# Editing a minibinder against a phospholipase D-like protein

The target was a phospholipase D-like domain-containing protein from Burkholderiaceae.

Target sequence (possibly a single domain): MDLVLYGVASARRSIHVLAYVVTYRPLIEALAAKARAGVDVAIAVDYSESVANDRSGYIRRGLDYLSTAGAAVCVVDRFRLMHDKAMVLDGRSVQTGSINYTAAGAQSNSENVVIGWNDLAMAEAFEQHFRSRLAQCRPLDQVR

Starting binder: RYLEVDVRGLSPEEAYEKVKKFIEENPEFSKQKGVKIEIREKPGGSYIYVYFPESDIKYIIELR

This is the structural model for those sequences.
Amino acid sequence: MDLVLYGVASARRSIHVLAYVVTYRPLIEALAAKARAGVDVAIAVDYSESVANDRSGYIRRGLDYLSTAGAAVCVVDRFRLMHDKAMVLDGRSVQTGSINYTAAGAQSNSENVVIGWNDLAMAEAFEQHFRSRLAQCRPLDQVR
Amino acid sequence: RYLEVDVRGLSPEEAYEKVKKFIEENPEFSKQKGVKIEIREKPGGSYIYVYFPESDIKYIIELR
Repeated sequence: MDLVLYGVASARRSIHVLAYVVTYRPLIEALAAKARAGVDVAIAVDYSESVANDRSGYIRRGLDYLSTAGAAVCVVDRFRLMHDKAMVLDGRSVQTGSINYTAAGAQSNSENVVIGWNDLAMAEAFEQHFRSRLAQCRPLDQVR
Repeated sequence: RYLEVDVRGLSPEEAYEKVKKFIEENPEFSKQKGVKIEIREKPGGSYIYVYFPESDIKYIIELR
């Protein structure tokens, strides 16, 4: 998870996140701090895991915190699970890999985390992917 | 095309060789001069660092 936090800390203009679920508190705090600083933080999460399966409201409270900090949070709820785990940083760099943005993911020894710095072709491909998910996304404040 | 290599479960040395082979087999990467691939150690694990000086592209792959 250190590499994920490093990527977030490096961003100056935008952080666009595709996530299955986001509950790792150090990451939530880092994203919120960027949003408060005026960075374009936008987060799309999976409906089934982040809303429907969130019986305690624990996941929702973290997402609401991010939204209050100024992040644009939305939920992808069409037909299929969204298992994406990626961030596009400043439109130039991509963090991706097999890790979920959870405490369990931070402790897993079977996951990898990759950052591609300044790989503009990679960043462009992932931004297009992010935009396609936004077309199927509902703003968090419109989801009970 | 970007550096897309699955290194899950590999030792640092195995991951290094797999990344090196991927670069050698893909002309868009292998044609660049001065490419550096390193294993770097830090507390909590190691990682593979890849630097393409001609394009200023950098990859960091965390291993556990």

All structures and changes in binding were computed predictions, not measurements.

## Variant 1: K42Y/I60L

Lys42, on the binder's first strand, had no steady target contact. Ile60, on its third, lay against target Leu3 and Trp117 and formed a backbone hydrogen bond with target Ile115. Predicted affinity was essentially unchanged, and the starting design remained the baseline.

Tyr42 reached target Asp2, and binder Val5 gained a backbone hydrogen bond to target Asn112. Leu60 lost the contact with target Trp117 but kept the others, so gains and losses may have cancelled.

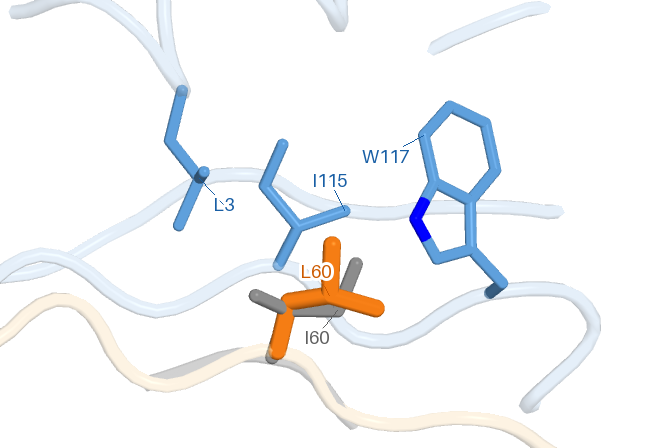
I60L beside target Leu3, Ile115 and Trp117, with the old side chain gray, the new one orange and target residues blue. These views use one predicted model apiece and draw its polar contacts as dashes; the text counts only contacts that most of the models share.

## Variant 2: I57K/I61M

On the binder's third strand, Ile57 touched target Asp119 and Ile61 touched target Val114. The variant was a poorer predicted binder and could not be placed reliably on the target. Both edits removed β-branched side chains, which favor strands, so this segment may have loosened.

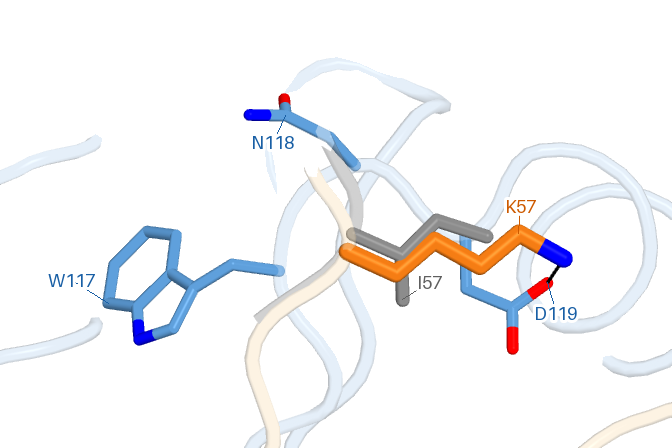
I57K with target Trp117, Asn118 and Asp119.

## Variant 3: I60T

Binder Ile60, resting on target Leu3 and Trp117, became a smaller, polar threonine. The predicted gain was large, and this variant became the baseline.

Thr60 still touched target Leu3, kept its backbone pairing with Ile115 and now hydrogen-bonded to Trp117. Threonine probably suited the site by combining a strand-friendly shape with a hydroxyl group. Elsewhere, binder Val7 gained a backbone hydrogen bond to target Asn112, while binder Arg8 and Tyr47 reached target Ser110 and Leu3, respectively.

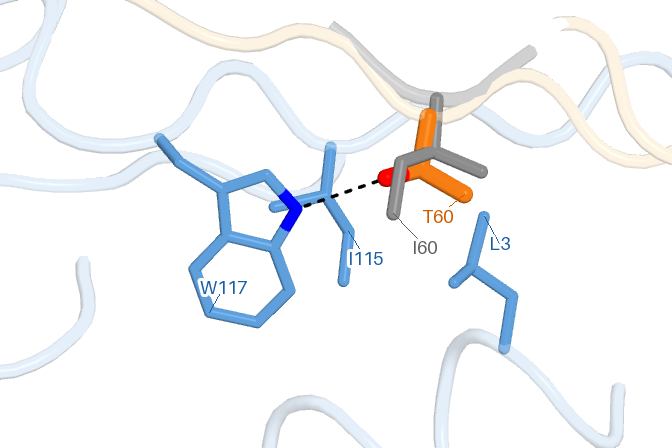
I60T with target Leu3, Ile115 and Trp117.

## Variant 4: I57P

Proline replaced binder Ile57, which leaned on target Asp119. Predicted affinity fell sharply, and no dependable binding arrangement emerged. Proline restricts the backbone and lacks an amide hydrogen, so it may have distorted the strand just before binder Lys58 paired with target Trp117.

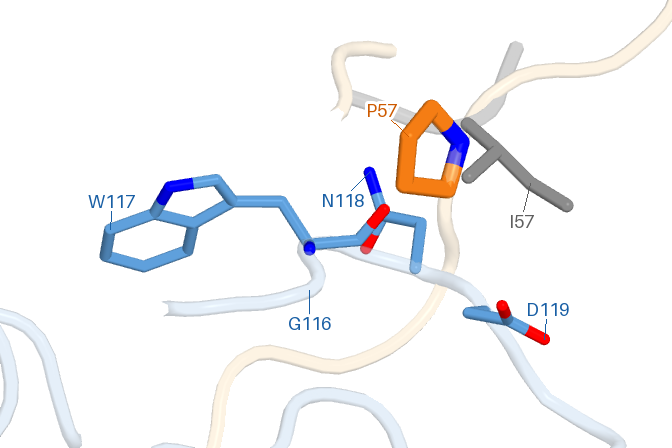
I57P overlaid on the baseline pose, near target Gly116, Trp117, Asn118 and Asp119.

## Variant 5: F22K/T60R

Phe22, in the binder's first helix, made no consistent target contact, whereas binder Thr60 engaged target Leu3, Ile115 and Trp117. With both made cationic, the modelled interaction got much weaker and its geometry uncertain. Lysine could have disturbed the binder's fold, or arginine could have fitted poorly in threonine's place.

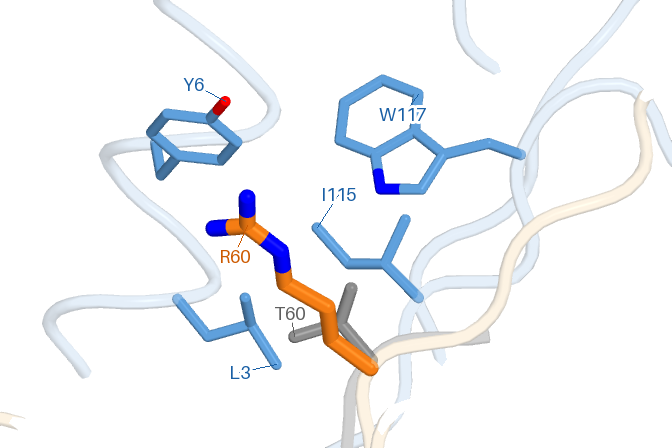
T60R with target Leu3, Tyr6, Ile115 and Trp117.

## Variant 6: D6R/Y59E

Binder Asp6, in a loop, only grazed target Asn112. Tyr59, on the third strand, lay against target Gly116, Asp119 and Met122 and hydrogen-bonded to Asp119. The pair brought a large predicted loss, leaving the binder's position unresolved. Glutamate may have been repelled by target Asp119, although the two edits' effects could not be separated.

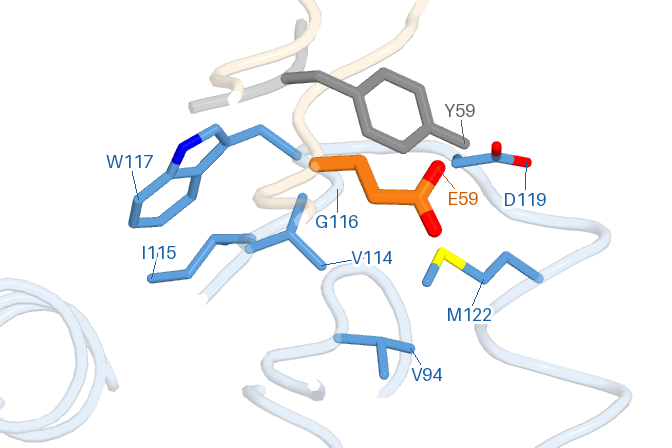
Y59E overlaid on the baseline pose, near target Gly116, Asp119 and Met122.

## Variant 7: R8L/Y47E

The binder's loop residue Arg8 contacted target Ser110, Glu111 and Asn112, and its second-strand Tyr47 touched target Leu3. These edits were predicted to weaken binding greatly, and they gave no trustworthy complex. Either mismatch was plausible: a nonpolar leucine facing a polar loop, or a charged glutamate facing hydrophobic target Leu3.

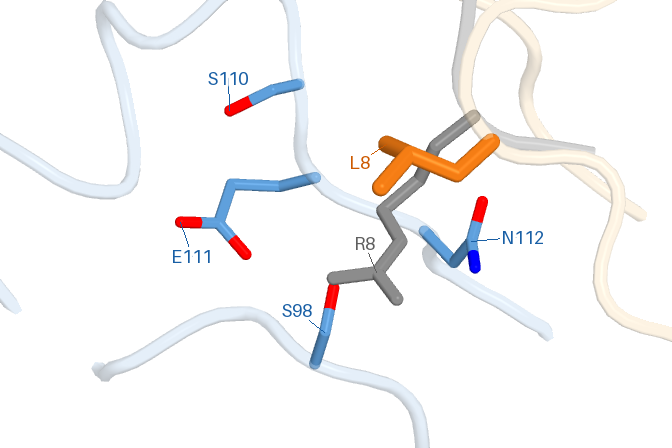
R8L with target Ser98, Ser110, Glu111 and Asn112.

## Variant 8: I37L

Ile37, on the binder's first strand, had no stable contact with the target. Exchanging it for its isomer leucine produced a far poorer predicted binder with no well-defined placement. Interface contacts did not explain this, though packing within the binder may have changed.

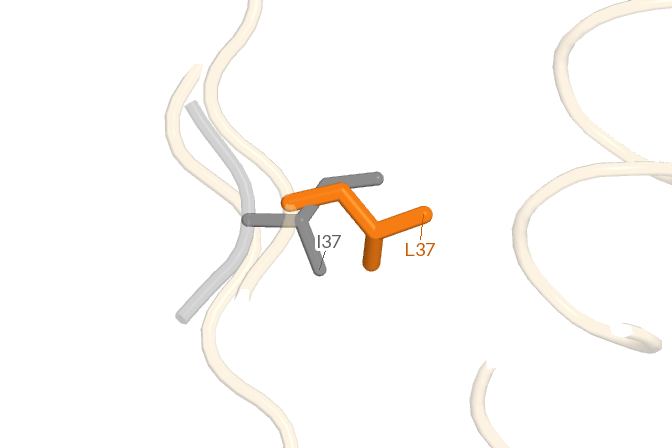
I37L, with no target residue close enough to draw.

## Variant 9: Y59R/T60K

Binder Tyr59 and Thr60 hydrogen-bonded to target Asp119 and Trp117, respectively. When both became long, basic residues, predicted affinity dropped steeply and the docking became unreliable. A positive charge near target Asp119 apparently could not make up for replacing these two side chains.

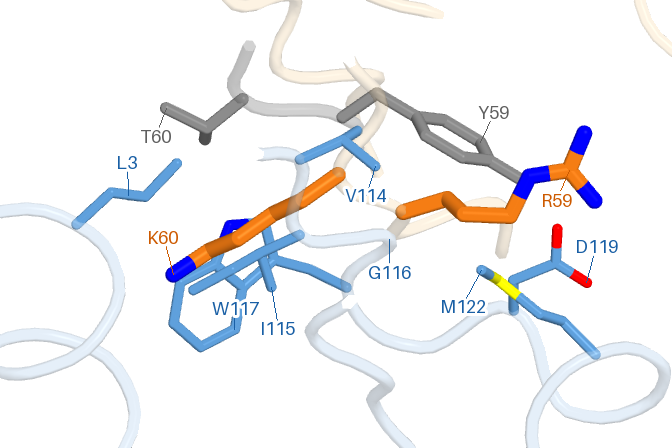
Y59R/T60K overlaid on the baseline pose, near target Leu3, Trp117, Asp119 and Met122.

## Variant 10: Y2L/Y59F

Binder Tyr2, in a loop, rested on Met122 and Phe126 of a target helix, while binder Tyr59 touched target Gly116, Asp119 and Met122. A large predicted loss followed, without a clear binding mode. Removing the ring at position 2, the hydroxyl at position 59, or both could have been responsible.

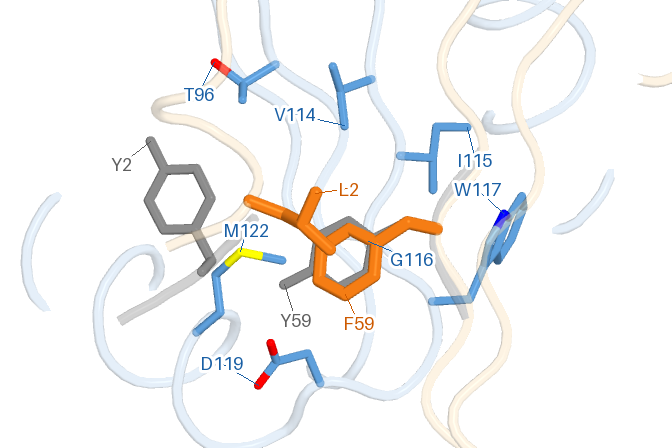
Y2L/Y59F with target residues including Gly116, Asp119 and Met122.

## Variant 11: P43N/I57H

The binder's loop residue Pro43 had no persistent target contact, and its Ile57 touched target Asp119. The modelled interaction became far weaker, and new contacts could not be assigned. Losing proline may have loosened the loop, or histidine may have suited the strand less well.

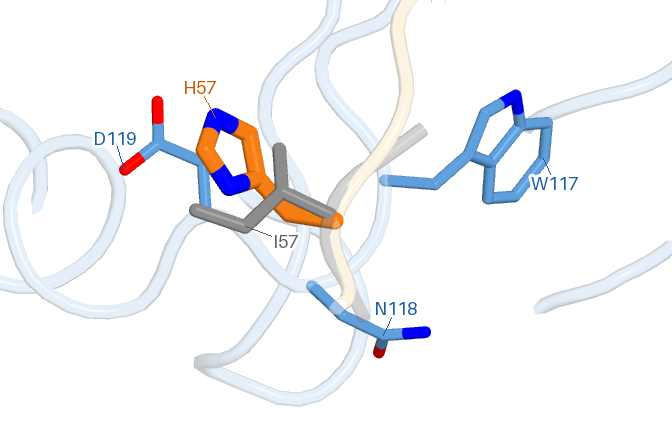
I57H with target Trp117, Asn118 and Asp119.

## Variant 12: T60W

Bulky tryptophan replaced binder Thr60, which touched target Leu3 and hydrogen-bonded to target Trp117. Predicted affinity fell.

Trp60 contacted target Leu3, Tyr6 and Trp117 and kept the backbone pairing, but the hydrogen bond to Trp117 disappeared. So did those from binder Val7 to target Asn112 and from binder Glu62 to target Asp2. The larger ring probably shifted the interface, adding packing at the expense of polar contacts.

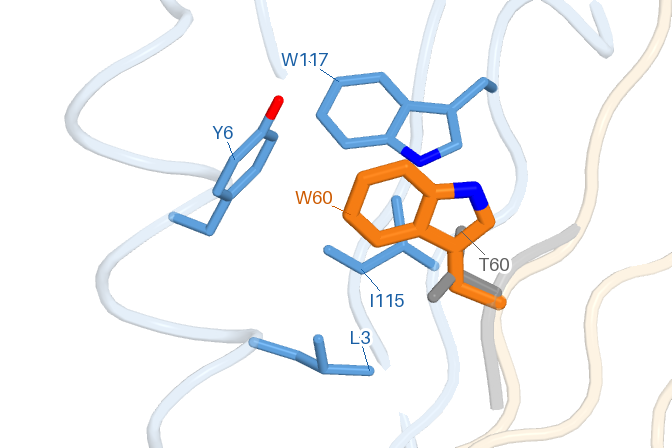
T60W with target Leu3, Tyr6, Ile115 and Trp117.

## Variant 13: R8H

Binder Arg8, which stretched along target Ser110, Glu111 and Asn112, became histidine. This edit was predicted to weaken binding. His8 touched only target Ser110, and binder Val7 lost its hydrogen bond to target Asn112. Histidine was probably too short to span the loop, and its usually neutral ring would offer less attraction to target Glu111.

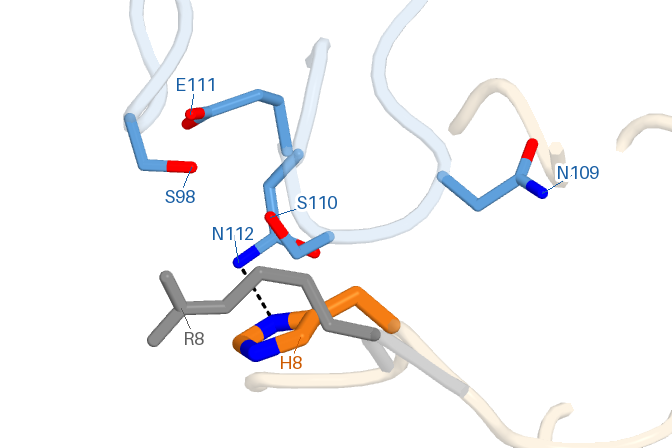
R8H with target residues including Ser110, Glu111 and Asn112.

## Variant 14: Y59F

This edit removed only the hydroxyl of binder Tyr59, a residue that lay against target Gly116, Asp119 and Met122 and hydrogen-bonded to Asp119. The result was a much poorer predicted binder whose position was uncertain. Because the ring remained, the hydrogen bond was the likely missing element. Y59F was thus enough for a large predicted loss even without Y2L.

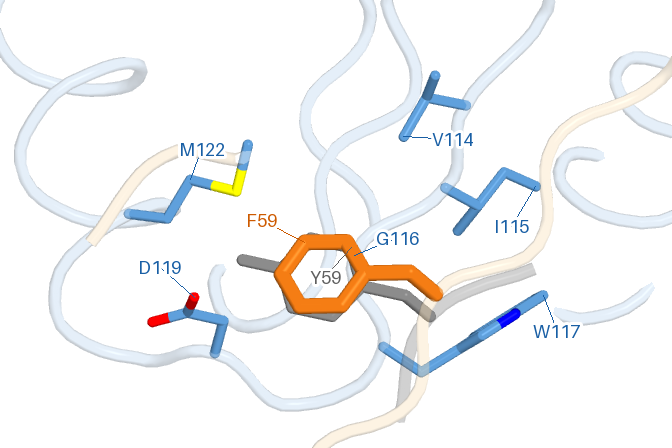
Y59F with target residues including Gly116, Asp119 and Met122.

## Variant 15: R8H/E62R

Binder Arg8 contacted target Ser110 through Asn112. Glu62, on the binder's third strand, paired with target Val113 and hydrogen-bonded to the backbone of target Met1, Asp2 and Leu3, despite Asp2's like charge. The modelled interaction got weaker.

His8 hydrogen-bonded to the backbone of target Ser110 but no longer reached Glu111 or Asn112. Arg62 stayed paired with target Val113 but left the target's N-terminus. Either set of lost contacts could have contributed.

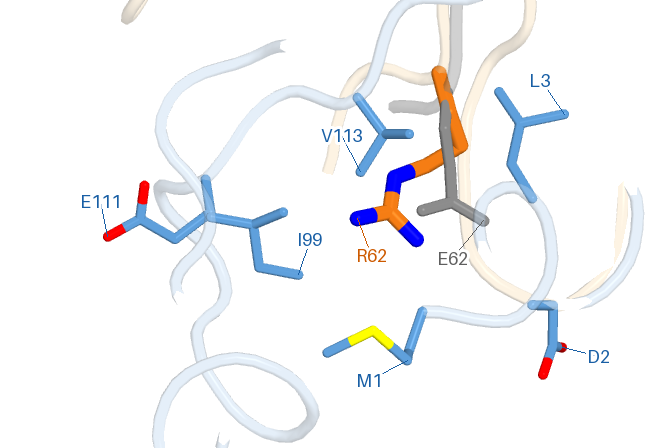
E62R with target Met1, Asp2, Leu3, Ile99, Glu111 and Val113.

## Variant 16: E62R

Here the charge reversal came alone, at the binder glutamate that held the target's N-terminal backbone close to Asp2. It gave a predicted loss.

Arg62 kept the pairing with target Val113 and hydrogen-bonded to the backbone of target Glu111, but formed no salt bridge with Asp2. Binder Val7 and Arg8 also lost contacts with the target loop. Glutamate's ability to accept hydrogen bonds from the N-terminal backbone seemed to outweigh any repulsion.

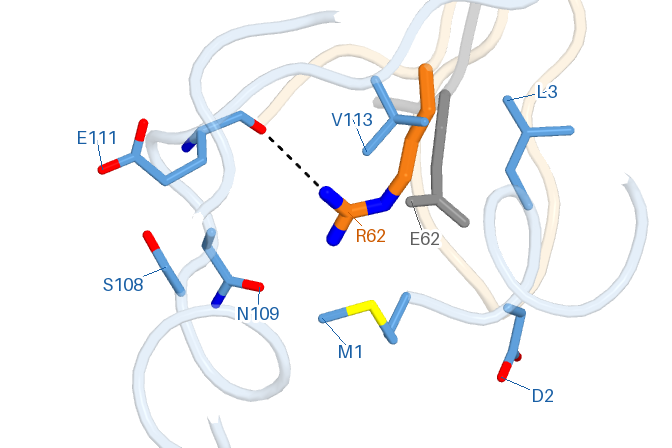
E62R with target residues including Met1, Asp2, Leu3, Glu111 and Val113.

## Variant 17: I57K

Lysine replaced binder Ile57 beside target Asp119, this time without I61M. Predicted affinity fell a long way, and the complex was too uncertain to interpret. The nearby opposite charge evidently did not suffice. As in the proline and histidine variants, losing a hydrophobic, β-branched residue may have unsettled the strand.

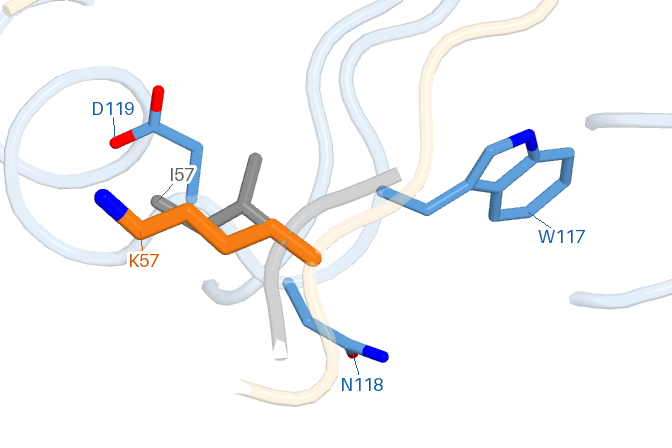
I57K beside target Trp117, Asn118 and Asp119.

## Variant 18: I37L/Y49H

Neither Ile37, on the binder's first strand, nor Tyr49, on its second, touched the target consistently. Together the edits were predicted to strengthen binding, and both joined I60T in the baseline.

Leu37 and His49 made no steady target contact either, so the contacts left the gain unexplained. Since I37L alone had caused a large predicted loss, His49 made the difference in that background, perhaps through the binder's fold. Y49H was never tried alone, so whether it needed Leu37 remained unknown.

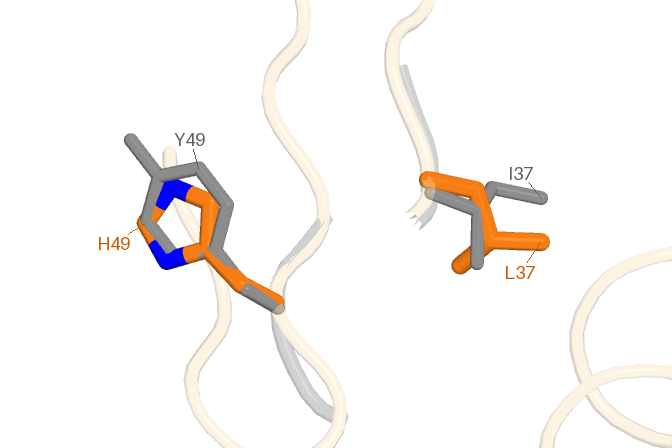
I37L/Y49H, with no target residue close enough to draw.

## Variant 19: T60V/E62F

Binder Thr60 hydrogen-bonded to target Trp117, and binder Glu62 to the target's N-terminal backbone. Making both nonpolar caused a large predicted loss against the new baseline.

Val60 and Phe62 preserved the backbone pairing with target Ile115 and Val113 but lost those other hydrogen bonds. Binder Asp6 and Val7 also lost theirs to target Asn112. Strand pairing seemed insufficient without the polar side chains, though neither edit was isolated.

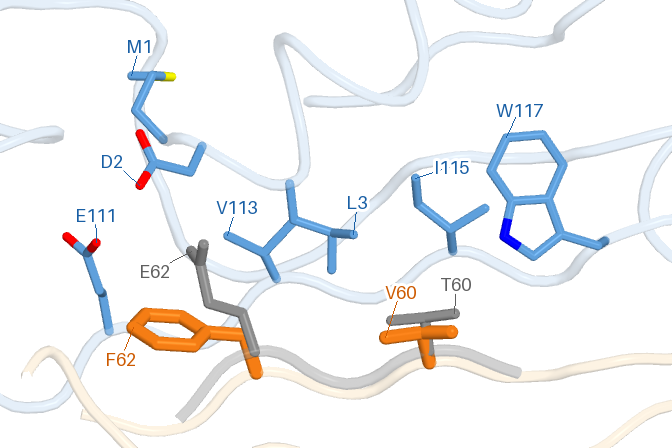
T60V/E62F with target residues including Met1, Asp2, Leu3, Val113, Ile115 and Trp117.

## The final design

The best design was variant 18, carrying I37L/Y49H/I60T. It was a far better predicted binder than the starting design, and its interface was modelled with confidence.

Final binder: RYLEVDVRGLSPEEAYEKVKKFIEENPEFSKQKGVKLEIREKPGGSYIHVYFPESDIKYTIELR

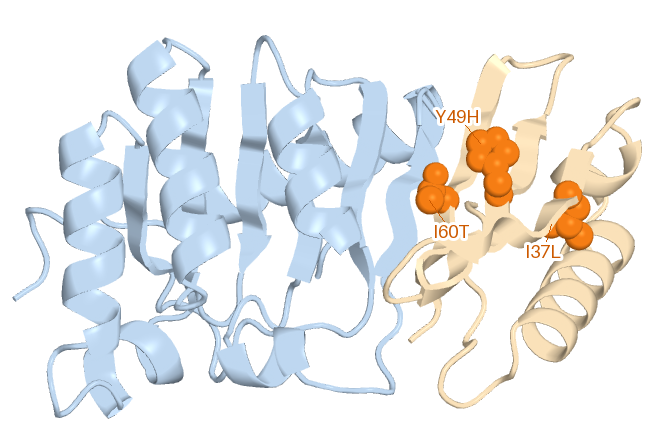
The final complex, with the target pale blue, the binder pale orange and the side chains changed by I37L/Y49H/I60T as orange spheres.

## What this target wanted from a binder

The predictions favored a binder strand whose residues 58, 60 and 62 paired backbone to backbone with target Trp117, Ile115 and Val113. Along it, they favored specific polar groups: a tyrosine hydroxyl at 59 for target Asp119, a compact threonine at 60 for target Trp117, and a glutamate at 62 for the target's N-terminal backbone. Isoleucine was preferred at 57 over lysine or proline.

Beside that strand, the long arginine at binder position 8 covered target Ser110 through Asn112 better than histidine, while binder Asp6 and Val7 hydrogen-bonded to Asn112. Binder Tyr2 covered target Met122 and Phe126, Tyr47 met target Leu3, and Ile61 met target Val114. These nonpolar patches probably suited aromatic or hydrophobic partners, although none of those binder positions was edited alone.

The predictions argued against removing the hydroxyl at 59, adding bulk at 60, or placing a positive charge at 57 or 62 merely because a target aspartate lay nearby. They also favored judging edits outside the interface in combination, since leucine at binder position 37 was costly alone but belonged to the best design when paired with histidine at 49.